# A minibinder at the helical surface of a TetR family regulator

The target is a TetR family transcriptional regulator from Hyphomicrobiales, possibly one domain of the full protein: MATDQEKQQVVEALMALAGERPWDRITLPEIAARAGIGLAELRGLFSGRIAILEAFAASIDAKVIEGADPQMAGEPGRDRLFDVVMRRLDLLAPYKAGIAGLARAARGDPGLALHLARIGLVSQHWMLAAAGIENTSTLGRLKAKGLGLAYADVLKVWLDEDDPGLPRTMKALDRSLERGEKAIDKLERACARVAPFVRACRPGKRPQSEPDAGPQVDAA

The starting design is a 64-residue minibinder: SLREYFKHLSKEELEALFFAFIETGNKEGAKLIVEEYKKKIEDDDDDDDDNEFLLKIFKAYLSL

This is the structural model for those sequences.
Amino acid sequence: MATDQEKQQVVEALMALAGERPWDRITLPEIAARAGIGLAELRGLFSGRIAILEAFAASIDAKVIEGADPQMAGEPGRDRLFDVVMRRLDLLAPYKAGIAGLARAARGDPGLALHLARIGLVSQHWMLAAAGIENTSTLGRLKAKGLGLAYADVLKVWLDEDDPGLPRTMKALDRSLERGEKAIDKLERACARVAPFVRACRPGKRPQSEPDAGPQVDAA
Amino acid sequence: SLREYFKHLSKEELEALFFAFIETGNKEGAKLIVEEYKKKIEDDDDDDDDNEFLLKIFKAYLSL
């Protein structure tokens, strides 16, 4: 039996239990039993419940990336990102009860909320990458934070929507991505206006030396 | 004081300086920028959702 298959069985077990029971009552022995493995085996696969959630998010992110539509490559970045996020929500649909359970638990557990936010941020970087959007520069990291805020708002709508076509969710996502794009565009224009005077606003990473002799102003 | 200097800057200048401070790892300066940016948004009758969302992004960036 392959280790990857066992890990997926554990992920499935935790997500099912999260939809059936309060988070603070889900124990490691219970997860192992539900997954059909021994507790010692579970320890060999994961360090705990948060590690299983990380694996869940990673497995979903990988499926989103694998499902990328090559015909979207010529579309605007916002449209590519919309496609990526909607595909992620489709892949999450079988786990909706578990995700709702986690959301309920996080309202009363700041530690869990922080863990979920950090897991979510990693996923936002991967969704930007799946959409072909740069996300490692300072601006890119700000884009990831913006997507995380947008995704959190959209997820609330998604959790309350019963229509399988997701019309309310799609509308919320479209509005959130438009707002995020406008905010980032405004920041880019502001940086462009002061770029000769503020080094941090120049595009891309700095090489060891600069070929251009434009004016420079260090803000720090 | 740094706070007094920031009071004279435009919203766009504060946005650009936020970049400069986070690029150089100066979280304390970046926090002061966010405080002043928030005040300018609250005082400006013609501000829109874009500035408020950008403020949320800045705050989220600094919380990590």

The site is mostly helical. Target residues L139, L142, G146, L149, A183, L187, C191 and A200 form a largely nonpolar surface, accompanied by polar T138 and the basic side chains of R141, K145, R179, K182, K186 and R199. The starting binder meets it mainly through helix 2, which presents F19, I22 and E23, and helix 4, which presents F53, L54, I57, F58 and Y61. Throughout, residues numbered up to 64 belong to the binder and those above 100 to the target.

All structures and binding effects described here are model predictions, and none is an experimental finding. Each mutant is made from the best design so far and compared with it.

## The binder's C-terminus and two contact helices

The first mutant carries L64S, and its predicted binding holds about steady. L64, at the binder's C-terminus, has no persistent target contact, whereas serine forms a hydrogen bond to target K145. Elsewhere, E23 gains contacts with V198 and the R199 backbone, F19 trades L139 and A200 for A190, and A16 leaves V194. A hydrogen bond at an exposed chain end competes with water, which may explain why it adds so little. The starting design stays.

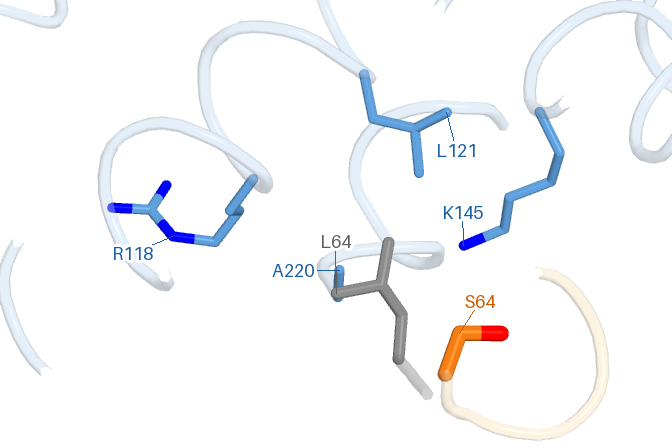
L64S near target R118, L121 and K145, with the old side chain in gray, the new one in orange and target residues in blue. Each close-up shows one of several predicted models, with close polar atoms joined by dashes; the discussion ignores those that don't recur across predictions.

The predicted effect of A16F with F53I is strongly detrimental. Beforehand, A16 in helix 2 rests against target V194, and F53 in helix 4 lies across G146, L149, R179 and G180. The mutant cannot be placed reliably on the target. Phenylalanine may crowd the space alanine occupied, or branched isoleucine may fail to cover the surface a flat ring did. Both changes are dropped, their separate effects unknown.

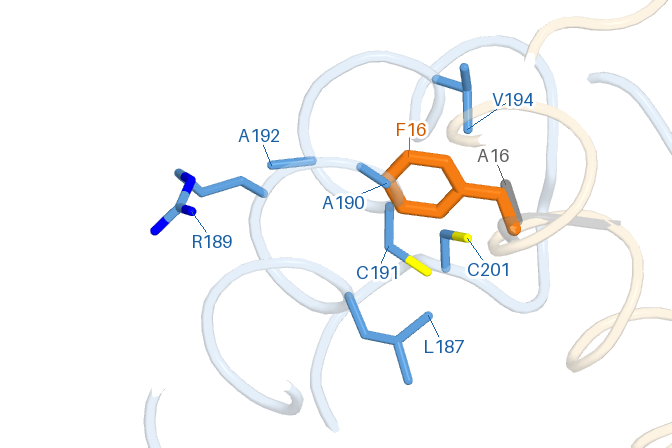
A16F near target A190, C191 and V194, with the mutant laid onto the earlier design's pose.

The F19P and D50E mutant's computed affinity rises above that of the best design so far. F19 reaches target T138, L139, L142, L187, C191 and A200, while the compact proline touches only L187 and A200. In helix 4, E50 lies against K182 as D50 did. Binder E12 and E15 now form salt bridges with K186 in place of D48, A60 meets L149, and A16 leaves V194. Proline usually disturbs a helix, but here losing the bulky ring may let helix 2 settle differently. This mutant cannot divide the credit, and both changes are carried forward.

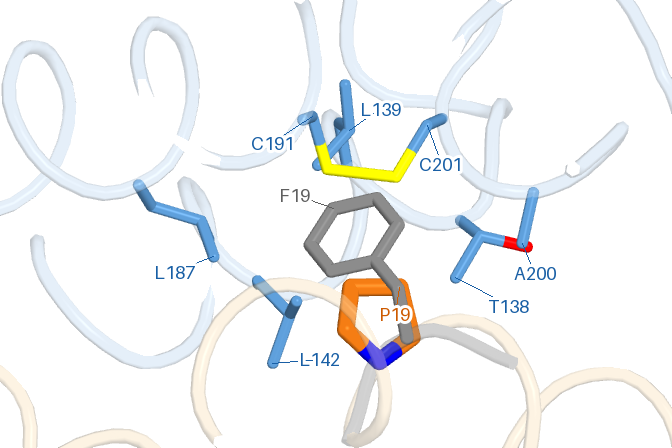
F19P among target T138, L139, L142, L187, C191 and A200.

With that design as the baseline, L17M with A60R sharply lowers predicted affinity. L17 in helix 2 has no lasting target contact, and A60 in helix 4 sits against target L149. No dependable bound structure emerges for the mutant. Arginine would bring a long, positive side chain to a nonpolar spot near K145, a plausible source of trouble, although methionine could also disturb the binder's own packing. Neither is kept.

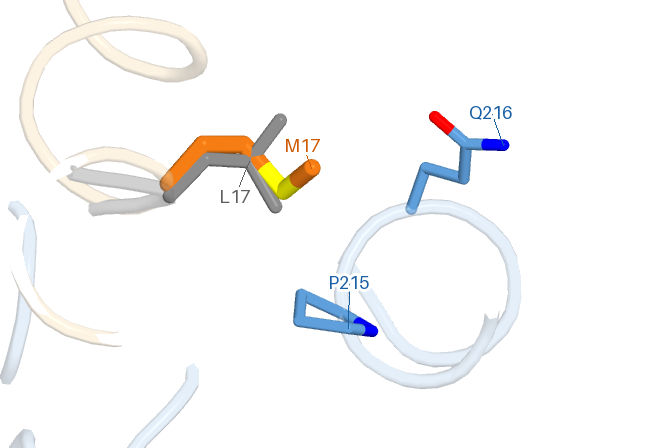
L17M with target P215 and Q216, the mutant laid onto the earlier design's pose.

## Around the target's R199, K186 and G146

The next mutant combines F6Y and E23R, and modelled binding worsens. Position 6, in helix 1, stays clear of the target with either ring. E23 forms a hydrogen bond to target T138 and lies against A200. Arginine keeps the A200 contact, but gives up the hydrogen bond and puts a positive charge close to R199. Binder E12 also loses its salt bridge with K186, while A16 regains V194. Charge repulsion is a reasonable suspect, and the pair is discarded.

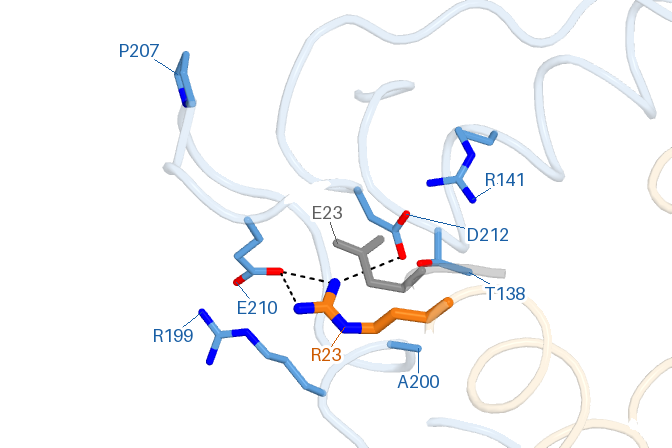
E23R near target T138, R141, R199 and A200.

The computed effect of N51S with F53E is severely unfavorable. Both positions are in helix 4, where N51 forms a hydrogen bond to target K186 and F53 covers G146, L149, R179, G180 and A183. The mutant has no trustworthy docked position. Serine may be too short to reach K186, and glutamate would put a charge where a ring covered mostly nonpolar surface. The best design so far is unchanged.

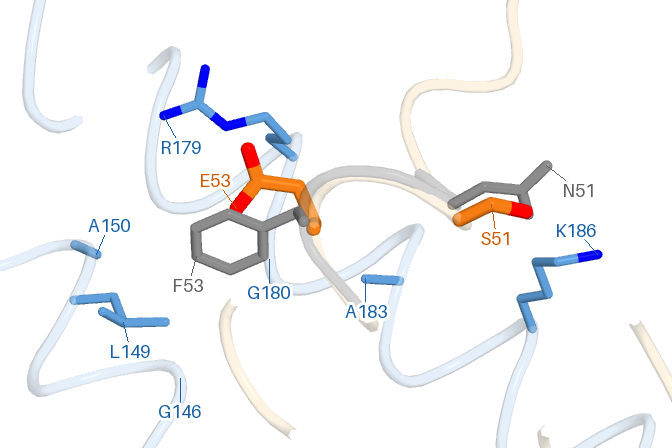
F53E and N51S near target G146, L149, R179, A183 and K186, with the mutant laid onto the earlier design's pose.

The K11Y mutant's predicted affinity climbs above that of the best design so far. K11 in helix 2 makes no regular contact with the target, and tyrosine only grazes target K186. Binder L54 gains a contact with K186, while P19 loses L187. These small shifts do not clearly explain the gain, though removing a positive charge near a target lysine may help. K11Y is carried forward.

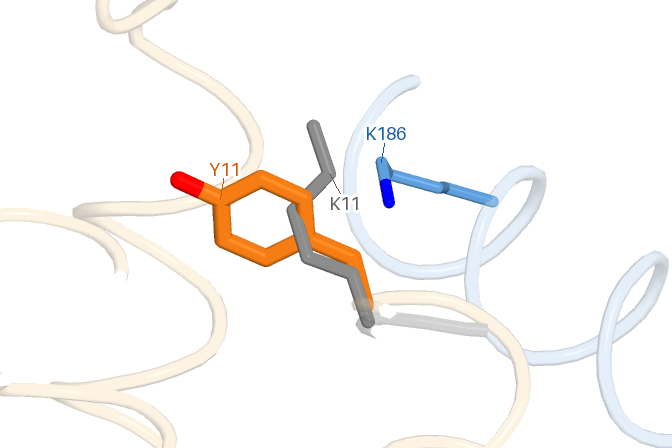
K11Y beside target K186.

Against this new baseline, F53Y with L54E greatly lowers expected affinity. F53 occupies the patch around target G146 and G180, and its neighbor L54 rests on A183, K186 and L187. The mutant's placement is too uncertain to give contacts. Both changes add polar groups to the nonpolar face of helix 4, and burying them would mean stripping away bound water. Either could be responsible, and both are dropped.

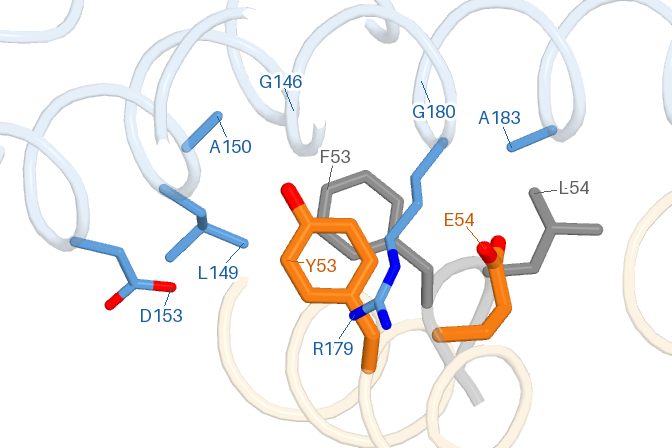
F53Y and L54E near target G146, L149, D153, G180 and A183.

## Helix 2 beside the target's T138 and A200

E23R is now made on its own, and predicted binding worsens greatly. In the best design so far, E23 has a hydrogen bond to target T138, a salt bridge with R199 and a contact with A200. Arginine lies against R199 and A200 but makes neither polar interaction. P19 also loses C191, and L54 loses K186. With no second change involved, the result suggests that this position needs a side chain able to accept a hydrogen bond and complement R199. Glutamate stays.

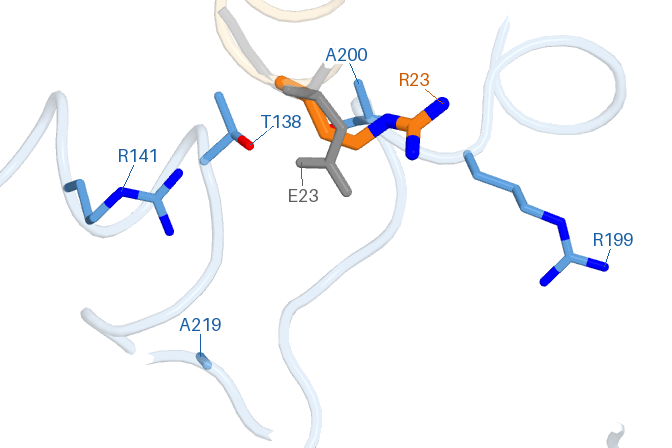
E23R with target T138, R141, R199 and A200.

The modelled effect of E23M with D49S is detrimental. The binder adopts a different pose, with M23 against target A103, A152 and L155, away from the T138, R199 and A200 that glutamate engaged. D49 in helix 4 only brushes R179, and its replacement brushes V198 and A200 instead. Removing two negative charges may loosen the binder's orientation on this basic site, and methionine cannot supply a salt bridge. Neither change is retained.

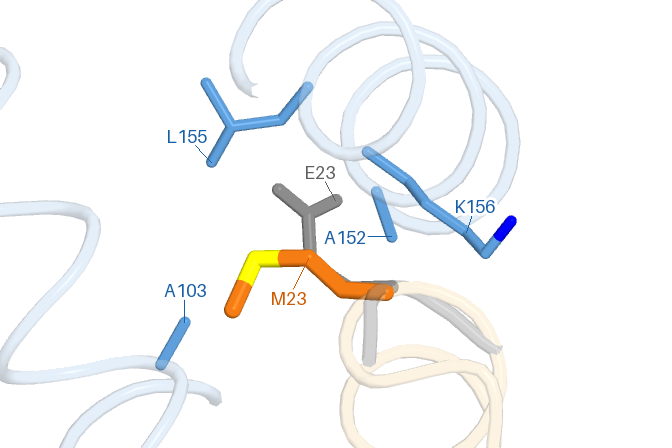
E23M near target A103, A152, L155 and K156, with the old binder laid onto the new pose.

The P19F mutant, which restores the original residue, has a computed affinity below that of the best design so far. Proline here touches target C191, A200 and C201. Phenylalanine keeps C191 and C201 and exchanges A200 for T138, L139 and L142. However, the salt bridge from E23 to R199 disappears, as does the contact between F53 and A183. The ring seems to gain local packing at the expense of the fit elsewhere, so proline remains.

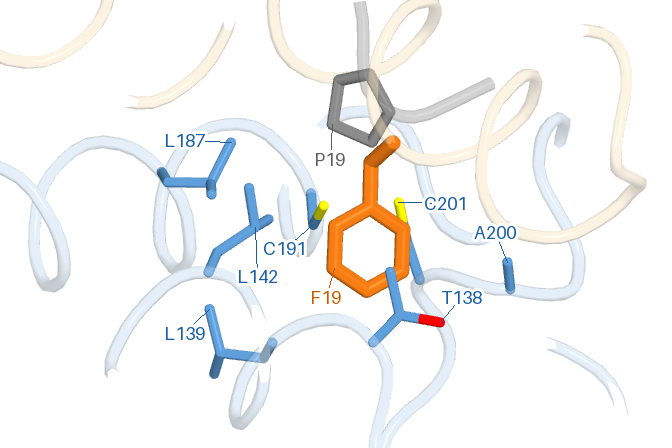
P19F among target T138, L139, L142, C191, A200 and C201.

## The surfaces around the target's L142 and K145

Relative to the best design so far, I57L with A60V lowers predicted affinity. In helix 4, I57 rests on target L142 and G146, while leucine keeps L142 and trades G146 for K145 and L149. A60 only skims K145 and L149, whereas valine presses against L149. L54 loses its K186 contact. Both changes preserve nonpolar character, so shape is the likelier problem, perhaps because the helix sits less closely over G146. The pair is set aside.

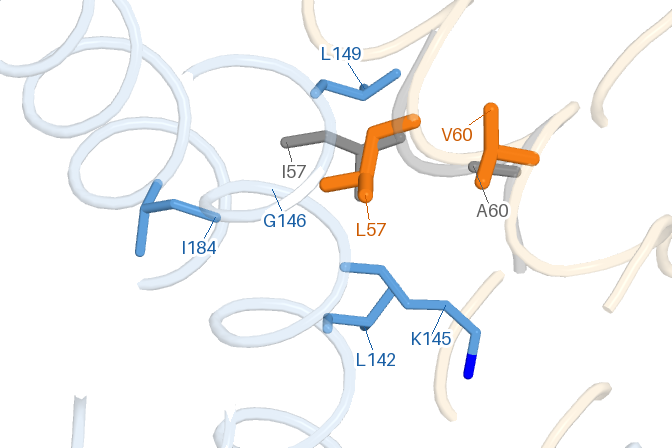
I57L and A60V near target L142, K145, G146 and L149.

The next change is Y61H, and modelled binding becomes much worse. Y61 in helix 4 lies against target L142 and K145. The mutant takes a different pose, in which histidine touches L149 and forms a hydrogen bond to D153. The smaller, polar ring apparently cannot hold the original contacts, and the hydrogen bond in the new arrangement does not compensate. Tyrosine is kept.

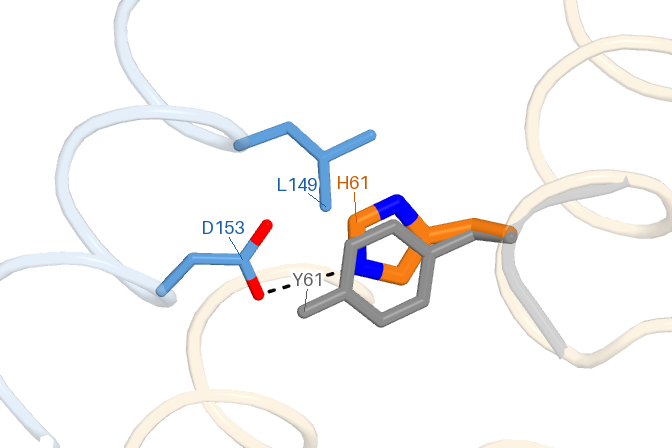
Y61H near target L149 and D153, with the old binder laid onto the new pose.

The predicted effect of Y11K with P19V is roughly neutral. Returning to lysine removes the glancing contact with target K186. Valine keeps proline's contacts with C191, A200 and C201 and adds T138, L139 and L187. E12 gains A190, E15 shifts its packing from K186 to L187, and E23 loses its salt bridge with R199. Since K11Y was favorable earlier, valine may be offsetting its reversal, but valine is not tested alone. The best design so far stands.

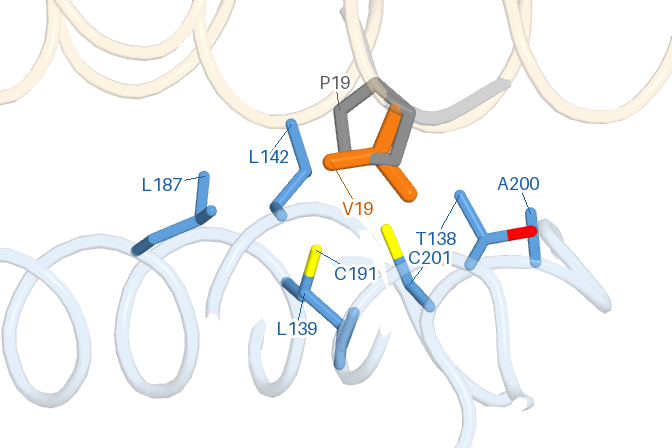
P19V among target T138, L139, L187, C191, A200 and C201.

The I22S and I57Y mutant's expected affinity sinks far below that of the best design so far. I22 in helix 2 touches target T138 and L142, and I57 meets L142 and G146 from helix 4. The mutant yields no convincing complex. Serine would remove nonpolar cover from one side of L142, while tyrosine may be too large for the other. Both isoleucines stay.

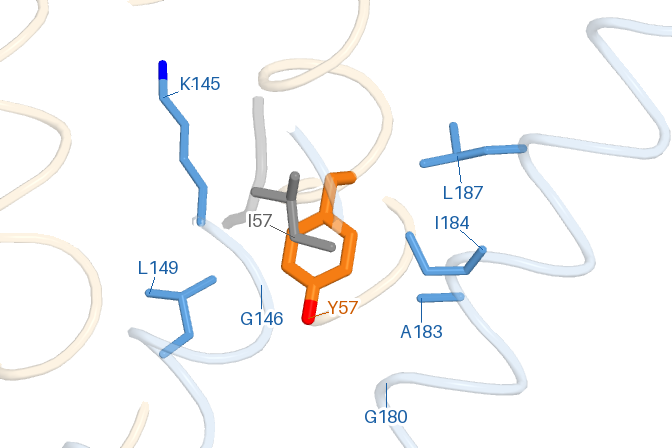
I57Y near target K145, G146, L149, A183 and L187.

Compared with the same baseline, N51I with Y61E raises predicted affinity. Isoleucine replaces the hydrogen bond from N51 to target K186 with packing against that lysine, whose long hydrocarbon stem can suit a nonpolar partner. E61 preserves tyrosine's contact with L142 and forms a salt bridge with K145. Binder F18 now reaches L142 as I22 leaves it, and P19 gains L139. Position 61 thus seems to need contact with L142 and K145 more than it needs a ring. Both changes are carried forward, with their individual contributions unresolved.

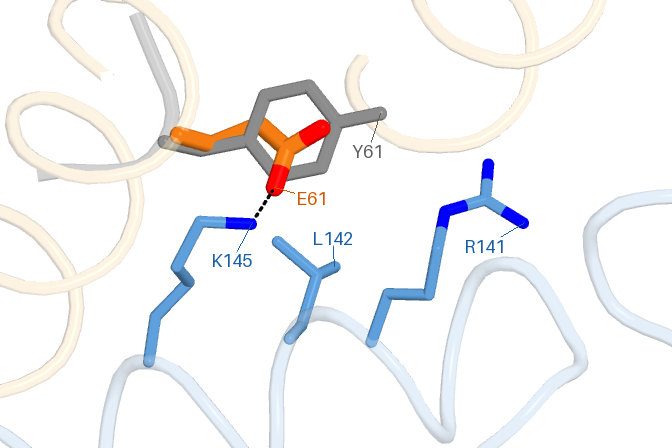
Y61E beside target R141, L142 and K145.

F53E is then made alone, and computed binding worsens drastically. The ring's contacts with target G146, L149, R179, G180 and A183 give way to a complex with no well-defined arrangement. Glycines leave room for a broad, flat side chain to approach the target's backbone, and glutamate probably cannot fill that space or repay the cost of burial, even with R179 nearby. This change could by itself account for the earlier result with N51S. F53 stays.

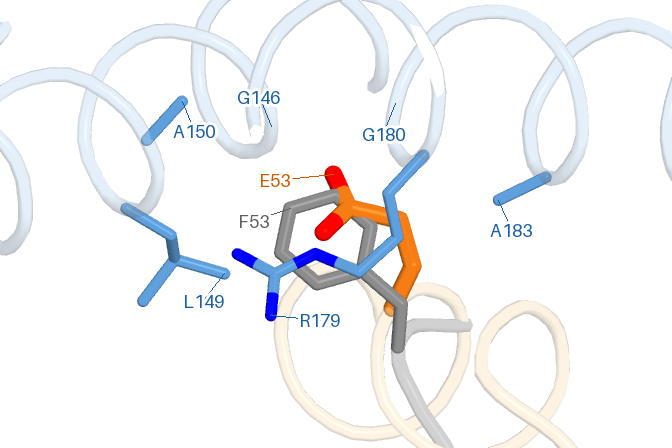
F53E near target G146, L149, R179, G180 and A183, with the mutant laid onto the earlier design's pose.

## The interface as a whole

The best design overall carries K11Y, F19P, D50E, N51I and Y61E. Its predicted binding is far better than that of the starting design, and its interface is modelled with confidence.

Its sequence is: SLREYFKHLSYEELEALFPAFIETGNKEGAKLIVEEYKKKIEDDDDDDDEIEFLLKIFKAELSL

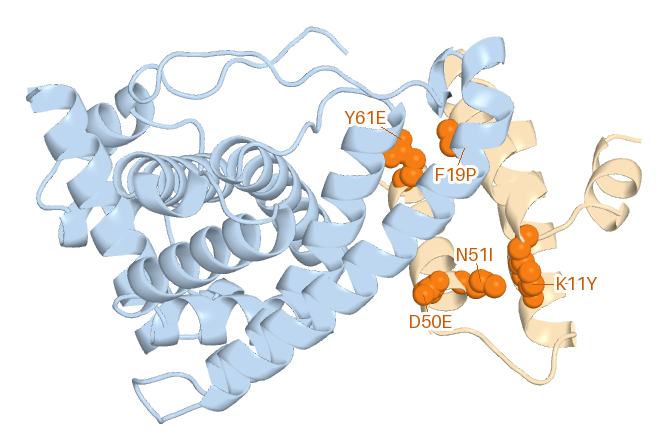
The final complex, with the target in pale blue, the binder in pale orange and side chains that differ from the start as orange spheres.

The predictions favor a closely fitted nonpolar face on binder helix 4. F53 covers the target's G146 and G180 patch, L54 and F58 meet L187, and I57 lies on L142 and G146. The evidence is most direct for F53, while support for L54, I57 and a small residue at 60 comes from paired changes, and F58 is untested. On helix 2, the models prefer compact proline to phenylalanine at 19, beside C191 and A200, and valine may also serve. F18 and I22 complete the packing against L142 and T138.

Around this core, the predictions favor acidic partners for the target's basic residues: E23 for R199 and the T138 hydroxyl, E12 and E15 for K186, and E61 for K145. Near K186 they also prefer tyrosine to lysine at 11 and accommodate isoleucine at 51. They argue against arginine at 23, glutamate at 53 and histidine at 61 and, less directly, against added charge or bulk elsewhere on the nonpolar face.